Nanobody edits against an Elizabethkingia NIPSNAP family protein

Target, a NIPSNAP family protein from Elizabethkingia: MVTEIIIYKLKENTEDIYWDAFIKKSLPAMKEWGINILNFGFSIENPLIFHLIRSFKSLEDRKRTLEEFYSSDEWRMGARTDIIESIESSKTTVFED

Starting nanobody, numbered sequentially along the chain: EVQLVESGGGLVQPGGSLRLSCVGSGRPSLIYSMGWYRQAPGQEPEFLARITVNDNTEYADSVKGRFTISRDLAKSTVYLQMDYLKPEDTAVYYCNALFYRRGEEAWGQGTQVTVSS

Predicted complex (target, then binder):
């Protein structure tokens, strides 16, 4: 079991655009592709900090699944533009349980 | 700003069921949890149930097993399914939203639930 934590810092005044794209497009698409989502949300202390926590069966499963998902029309024609244009920076950490 | 509107209240016989809905509008990105409270005349408000954007739930002991909270994030809507209703459940039911800013919240106007034969 591999856990991935993503922390996004959003650009000023993009949190509503980001949330709408995430809830209506990204989240349903990830679920449809079998991606296990453990948690997500904004920081209570700073609503421009967003976290996304996912799990995968292995490092190989993560690599394969994310390559397929982020190459898909559901991502590229769906949420990609609104998500990427809202993000100022990101940090990702991956660890084994 | 977030506005909350409850619906689904009414008159029901003891042992009956009702489903309350609460729709949030405005800026749903602000909301990290939604919940339900009730207040009967002459009593303090009572917490009933709460659900987060990640589907973590909390229930008051008084309603566990009878009430079920659920939500639809895309519609900014929370529901309260109330089963096996008793006359003591008679109250005005209020929707509440907690915001990602500490201490900030919104309340609906309330919907009356009356359990009476």
């Amino acid at each position: 079991m591999v856990t991935e934590i993503i922390i996004y810092k959003l650009k000023e005044n993009t949190e509503d655009i980001y949330w709408d794209a995430f809830i209506k497009k990204s989240l349903p698409a990830m679920k449809e592709w079998g991606i296990n989502i453990l948690n997500f949300g904004f920081s209570i202390e700073n609503p421009l900090i967003f976290h996304l926590i996912r799990s995968f069966k292995s490092l190989e499963d993560r690599k394969r699944t994310l390559e397929e998902f982020y190459s898909s029309d559901e991502w590229r024609m769906g949420a990609r533009t609104d998500i990427i244009e809202s993000i100022e920076s990101s940090k990702t950490t991956v660890f084994e349980d | 700003e977030v506005q909350l509107v409850e619906s689904g209240g009414g008159l029901v016989q003891p042992g009956g069921s009702l489903r309350l809905s609460c729709v949030g509008s405005g800026r749903p990105s602000l909301i990290y949890s939604m919940g339900w409270y009730r207040q009967a005349p002459g009593q303090e408000p009572e917490f009933l149930a709460r659900i987060t954007v990640n589907d973590n739930t909390e229930y008051a002991d008084s309603v566990k097993g009878r009430f079920t909270i659920s939500r639809d994030l895309a519609k900014s809507t929370v529901y309260l399914q109330m089963d096996y209703l008793k006359p003591e459940d008679t109250a005005v039911y209020y929707c509440n939203a907690l915001f990602y800013r500490r201490g900030e919240e919104a309340w609906g106007q309330g919907t009356q639930v009356t359990v009476s034969s």

Nothing was measured at the bench; all structures and effects on binding were computed predictions.

The first candidate combined p.Ser29Thr in CDR1 with p.Tyr100Met in CDR3, and was predicted to be strongly deleterious relative to its parent, the starting nanobody. In the parent, Ser29 hydrogen-bonded to target Asp16 and lay against both it and Trp19, on a helix. Binder Tyr100 hydrogen-bonded to the backbone of target Phe42 and rested on Phe42 and Ile44. The candidate could not be placed reliably on the target, and neither edit could be blamed alone.

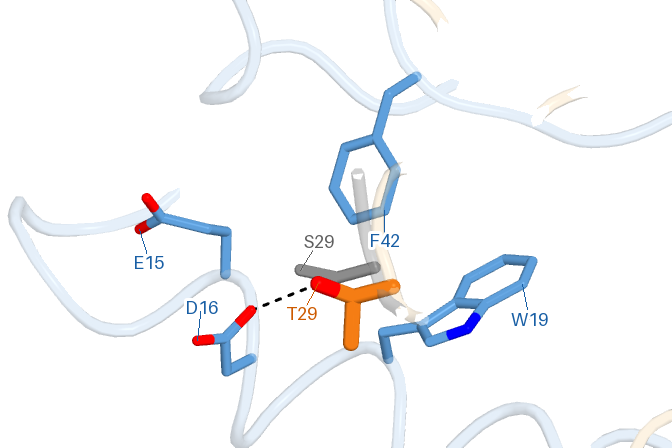
The p.Ser29Thr edit, with the old side chain in gray, the new one in orange, and target Glu15, Asp16, Trp19 and Phe42 in blue. Dashes in these pictures mark polar contacts in a single prediction; some don't hold up in repeat predictions, and the text doesn't count them.

Together, p.Tyr32Ile in CDR1 and p.Phe99Leu in CDR3 were predicted to be neutral. Binder Tyr32 had only grazed target Ile44, whereas isoleucine settled against it, and binder Tyr100 gained contact with target Ser43. Position 99 had no lasting contact with either side chain. Extra packing on this target loop apparently added little, and the parent was retained.

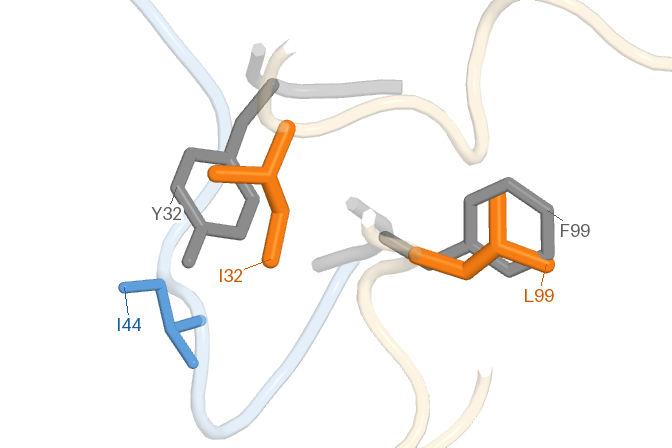
The p.Tyr32Ile and p.Phe99Leu edits, with target Ile44.

The edit p.Tyr100Arg was expected neither to help nor to hurt. Arginine preserved the packing and backbone hydrogen bond at target Phe42, while exchanging contact with Ile44 for Gly41. Its long chain and flat guanidinium group could plausibly stand in for the tyrosine ring in this setting. The edit was not adopted.

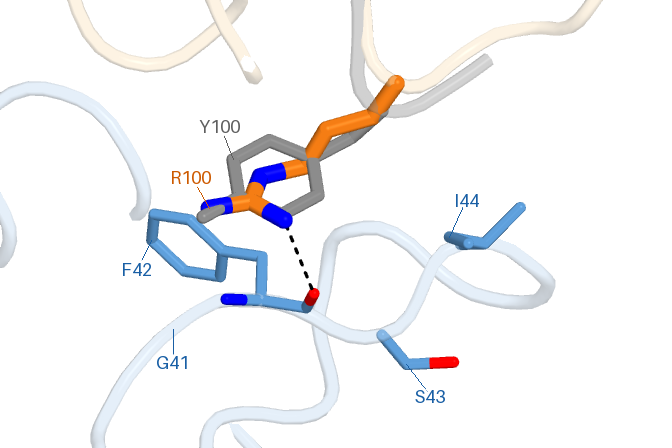
The p.Tyr100Arg edit, with target Gly41, Phe42, Ser43 and Ile44.

In CDR1, p.Ser29Pro was predicted to be deleterious. Proline, which has no hydrogen-bond donor, gave up serine's bond to target Asp16 and its packing there and at Trp19. Binder Leu30 now met target Glu15, Trp19 and Phe42, but binder Arg27 lost its salt bridges to target Glu15 and Asp16. The loop seemed to have shifted, gaining nonpolar contact that did not repay the polar losses. Ser29 stayed.

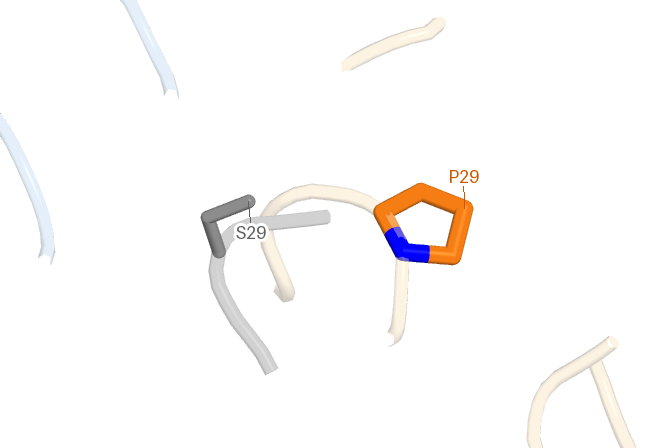
The p.Ser29Pro edit, with the parent laid onto the candidate's pose.

The CDR2 edit p.Val53Asp was expected to hurt badly and was dropped. Valine had nestled against target Trp19 and Phe40, and with aspartate no dependable binding arrangement emerged. A likely reason was the cost of stripping water from a carboxylate to set it between aromatic side chains.

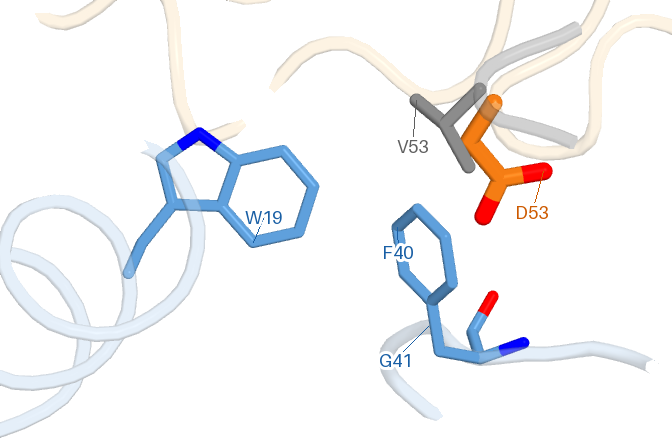
The p.Val53Asp edit laid onto the parent's pose, with target Trp19, Phe40 and Gly41.

A candidate carrying p.Leu98Glu in CDR3 was predicted to be beneficial and became the parent. Neither leucine nor glutamate engaged the target consistently. Elsewhere, binder Ser29 gained packing against target Phe42, while binder Tyr100 lost its hydrogen bond to that residue's backbone and its contact with target Ile44. These changes did not explain the gain, although an indirect effect on loop shape was possible.

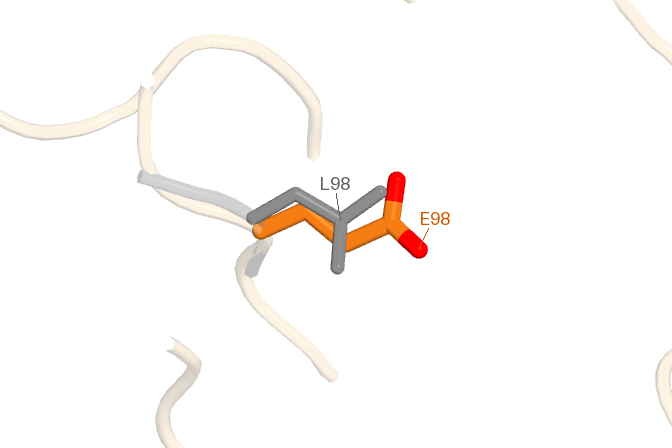
The p.Leu98Glu edit, with no target residue near enough to draw.

On the new parent, p.Arg27Tyr in CDR1 was predicted to be strongly deleterious. Arginine had formed salt bridges with target Glu15 and Asp16 and leaned against the latter. With tyrosine, the complex had no trustworthy pose. An uncharged ring presumably could not replace a positive charge facing two adjacent carboxylates, and Arg27 was kept.

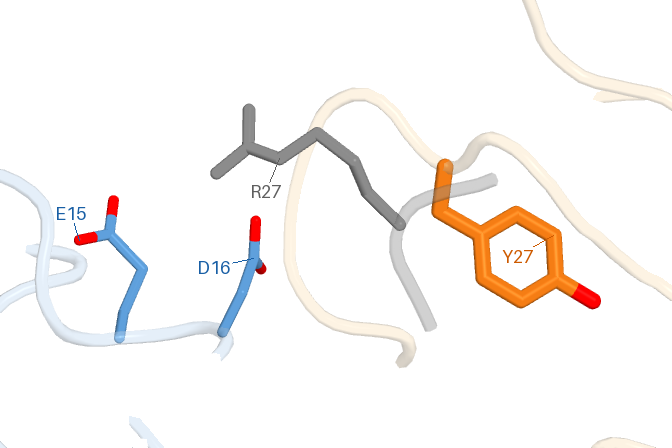
The p.Arg27Tyr edit laid onto the parent's pose, with target Glu15 and Asp16.

The pairing of p.Pro28Met in CDR1 with p.Asp55Gly in CDR2 was expected to help, and both edits joined Glu98 in the parent. Proline had sat against target Trp19, whereas methionine only brushed Asp16 and Trp19. Binder position 55 made no sustained contact before or after. Binder Tyr100 recovered its hydrogen bond to the backbone of target Phe42. Both edits could have given their loops more freedom to settle, but neither could be credited separately.

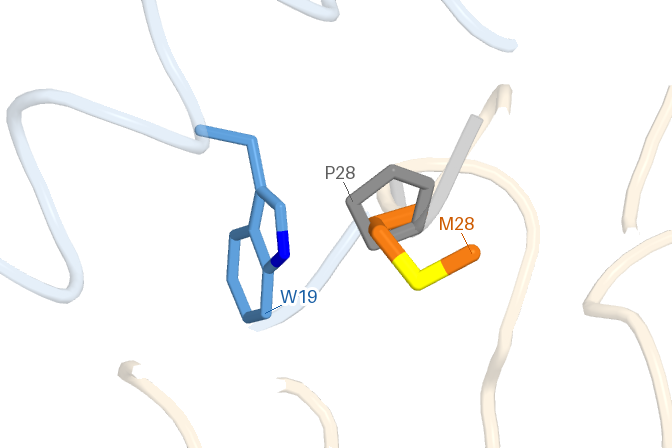
The p.Pro28Met edit, with target Trp19.

Next came p.Tyr100Asn, which was expected to hurt severely. In this parent, tyrosine covered target Gly41 and Phe42 and bonded to the Phe42 backbone. Asparagine made only glancing contact with Phe42 and Ile44. The short, polar side chain probably offered too little surface to cover this strand, and it was rejected.

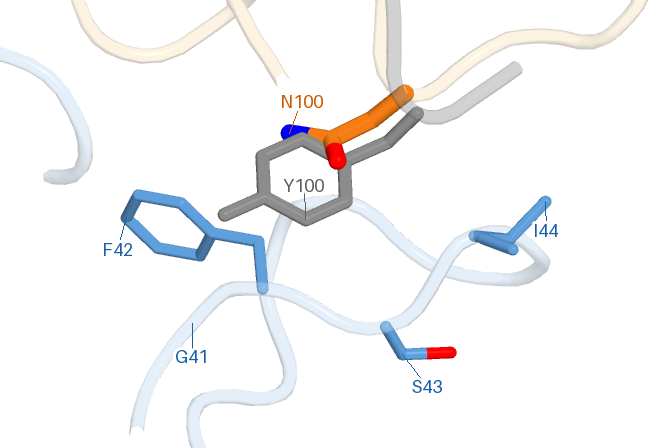
The p.Tyr100Asn edit, with target Gly41, Phe42, Ser43 and Ile44.

Combining p.Met28Trp with the CDR3 edit p.Arg101Asn was predicted to be highly deleterious. Tryptophan lost even methionine's faint contact with target Asp16 and Trp19. Binder Arg101 had skimmed target Ile44, while the asparagine lay against target Pro47. Binder Ser29 also lost its packing on target Phe42. The bulky ring may have disturbed CDR1, but the two effects could not be separated, and neither edit was kept.

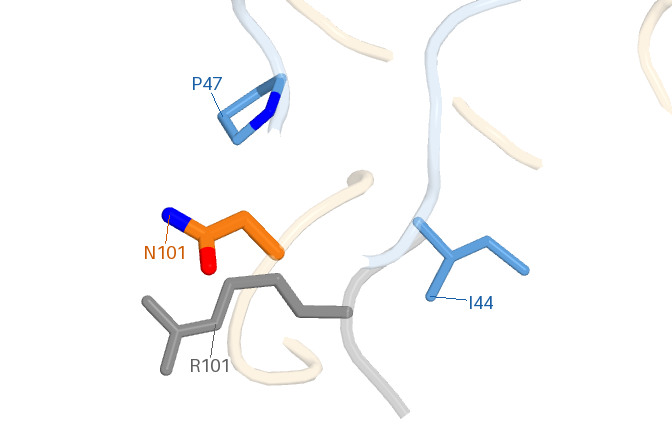
The p.Arg101Asn edit, with target Ile44 and Pro47.

With p.Arg27Phe, the predicted effect was strongly deleterious, leaving the parent unchanged. Phenylalanine still lay against target Asp16, but the salt bridges to Glu15 and Asp16 were gone. Since packing survived, the result suggested that arginine's value at this acidic patch came mainly from its charge.

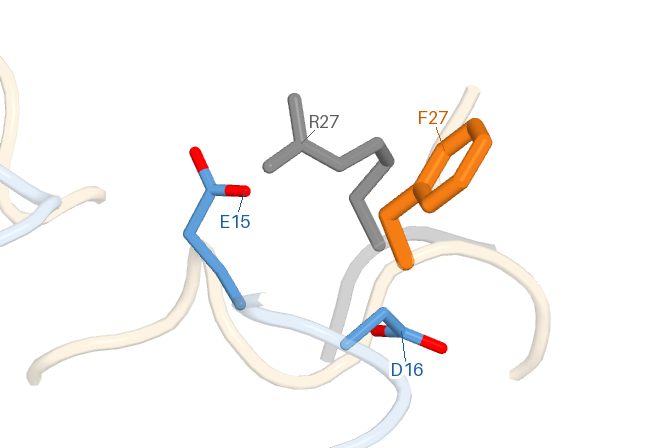
The p.Arg27Phe edit, with target Glu15 and Asp16.

The edit p.Tyr100Arg was then made on the parent bearing Met28, Gly55 and Glu98, where it was expected to hurt. Arginine retained packing on target Phe42, but lacked tyrosine's Gly41 contact and backbone hydrogen bond. It had made both in the starting nanobody, where the same edit was predicted to be neutral. Its ability to replace tyrosine therefore seemed to depend on the surrounding loops, and it was set aside.

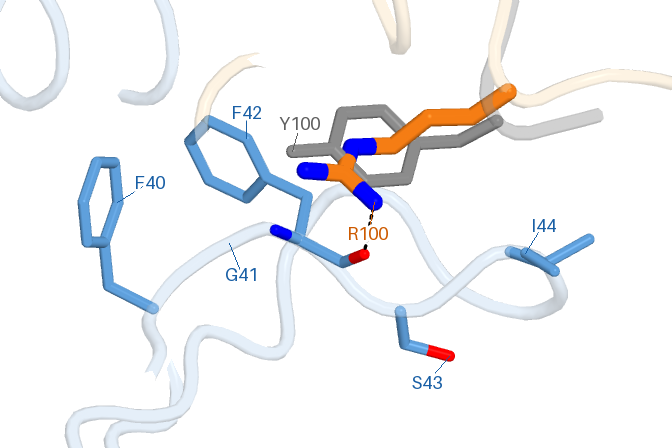
The p.Tyr100Arg edit, with target Phe40, Gly41, Phe42, Ser43 and Ile44.

Made alone, p.Tyr100Met was predicted to be severely deleterious and was discarded. Methionine touched target Phe42 and Ile44 in place of Gly41 and Phe42, and formed no backbone hydrogen bond. Binder Val53 also came away from target Phe40. Hydrophobicity alone appeared insufficient, perhaps because a narrow, flexible chain could not cover the strand as a flat group did.

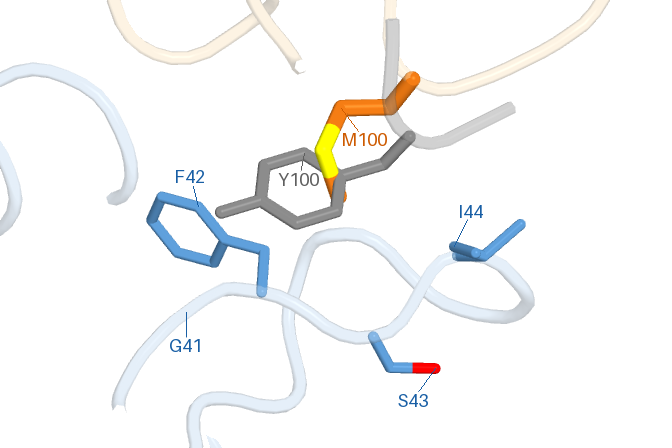
The p.Tyr100Met edit, with target Gly41, Phe42, Ser43 and Ile44.

At the same position, p.Tyr100Trp was predicted to be beneficial and was carried into the parent. Tryptophan kept the packing against target Gly41 and Phe42 and also reached target Trp19, although the backbone hydrogen bond disappeared. Glycine has no side chain and leaves room for a ring to lie close to the strand. The broader indole probably used that room to span strand and helix, outweighing the lost bond.

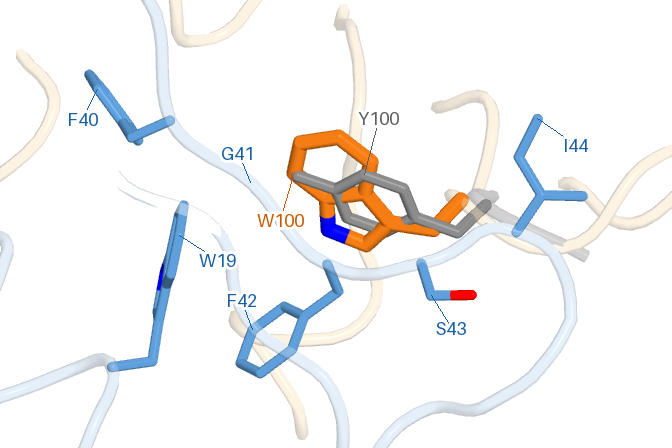
The p.Tyr100Trp edit, with target Trp19, Phe40, Gly41, Phe42, Ser43 and Ile44.

A candidate with p.Met28Pro and the CDR2 edit p.Thr57Ile was predicted to be neutral. Methionine and proline each made only marginal contact with target Trp19, and neither side chain at binder position 57 held on to the target. Both sites appeared peripheral, and the parent stood.

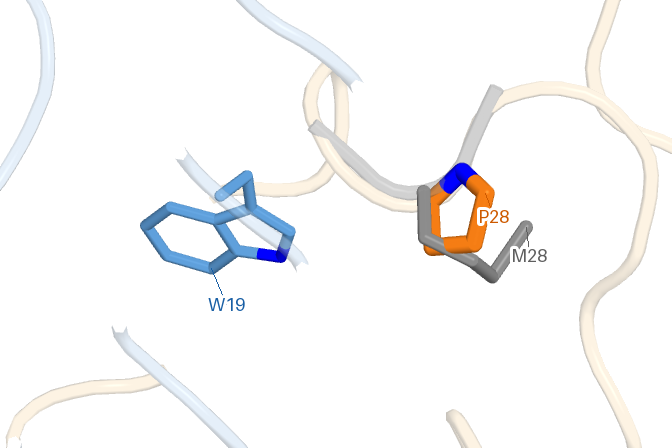
The p.Met28Pro edit, with target Trp19.

Introduced together, p.Val53Phe and p.Trp100Ala were expected to hurt greatly and were not retained. Phenylalanine met target Trp19 and Phe40, as valine had. Alanine surrendered tryptophan's contacts with target Trp19, Gly41 and Phe42 and scarcely reached Ile44. The contacts pointed to the missing indole as the likelier cause, though crowding at binder position 53 could not be excluded.

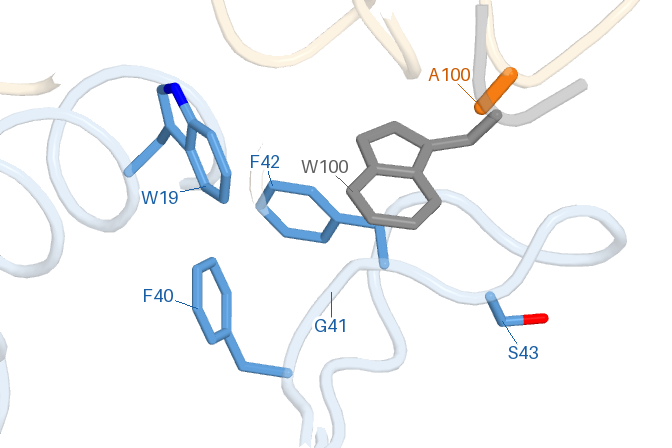
The p.Trp100Ala edit, with target Trp19, Phe40, Gly41, Phe42 and Ser43.

On its own, p.Met28Pro was expected to make no real difference, so Met28 remained. Either residue merely grazed target Trp19. This reversion hinted that the earlier paired gain owed more to p.Asp55Gly, but that edit was never made alone, and the parent had since acquired Trp100.

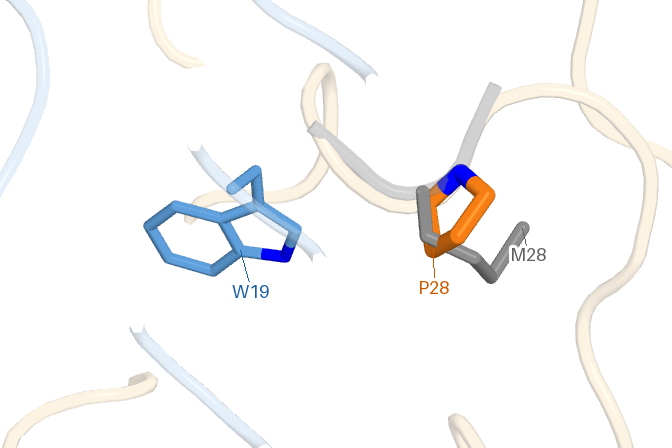
The p.Met28Pro edit alone, with target Trp19.

The edit p.Arg27Thr was predicted to be strongly deleterious and was dropped. The parent's arginine bridged to target Glu15 and Asp16, whereas the threonine candidate could not be positioned with confidence. A small polar residue thus fared as poorly as the two aromatic ones, consistent with a need for positive charge and reach.

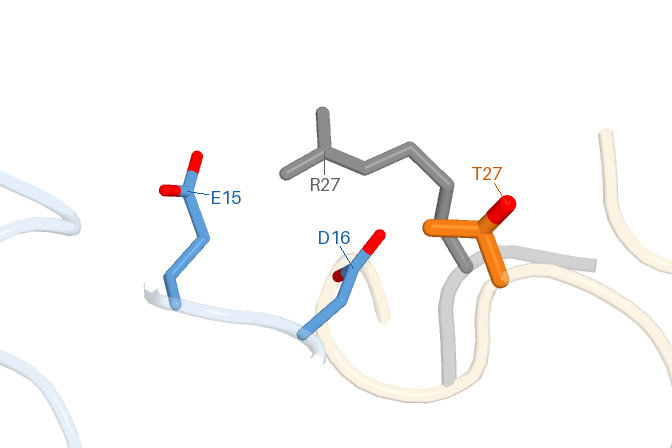
The p.Arg27Thr edit, with target Glu15 and Asp16.

The best design overall carried p.Pro28Met, p.Asp55Gly, p.Leu98Glu and p.Tyr100Trp. Together these edits were predicted to be highly beneficial relative to the start, and the interface was modelled with confidence.

Final nanobody: EVQLVESGGGLVQPGGSLRLSCVGSGRMSLIYSMGWYRQAPGQEPEFLARITVNGNTEYADSVKGRFTISRDLAKSTVYLQMDYLKPEDTAVYYCNAEFWRRGEEAWGQGTQVTVSS

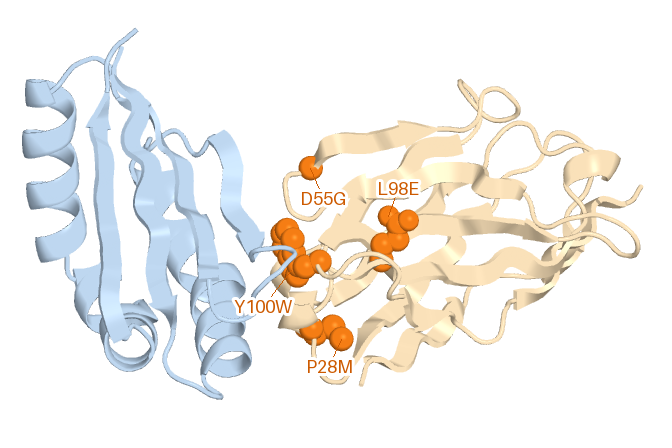
The whole final complex, with the target in pale blue, the binder in pale orange, and side chains that differ from the start as orange spheres.

The predictions favored a binder that met the target's acidic helix residues with polar groups and covered the neighboring aromatic surface. In CDR1, that meant Arg27 for salt bridges to target Glu15 and Asp16, and a small hydrogen-bond donor, Ser29, against target Asp16 and Trp19. In CDR2, it meant nonpolar Val53 against target Trp19 and Phe40. At binder position 100, a broad aromatic ring did best, with tryptophan spanning target Trp19, Gly41 and Phe42. Glu98 was also favored, as was Gly55 when introduced with Met28, for reasons the contacts left open.

Three unedited binder residues completed the modelled interface, so their preferences remained unknown. Asn54 lay against target Asn39 and Phe40 and bonded to the Phe40 backbone, framework Leu73 met target Ile23, and Arg102 met target Ile44.

The predictions disfavored uncharged replacements at binder position 27, proline at 29, aspartate at 53, and short or flexible side chains at 100, where even arginine was at best neutral. They gave no sign of rewarding extra packing on the target's Ser43 and Ile44 loop, and instead favored wider coverage of its Trp19, Gly41 and Phe42 surface with the salt bridges intact.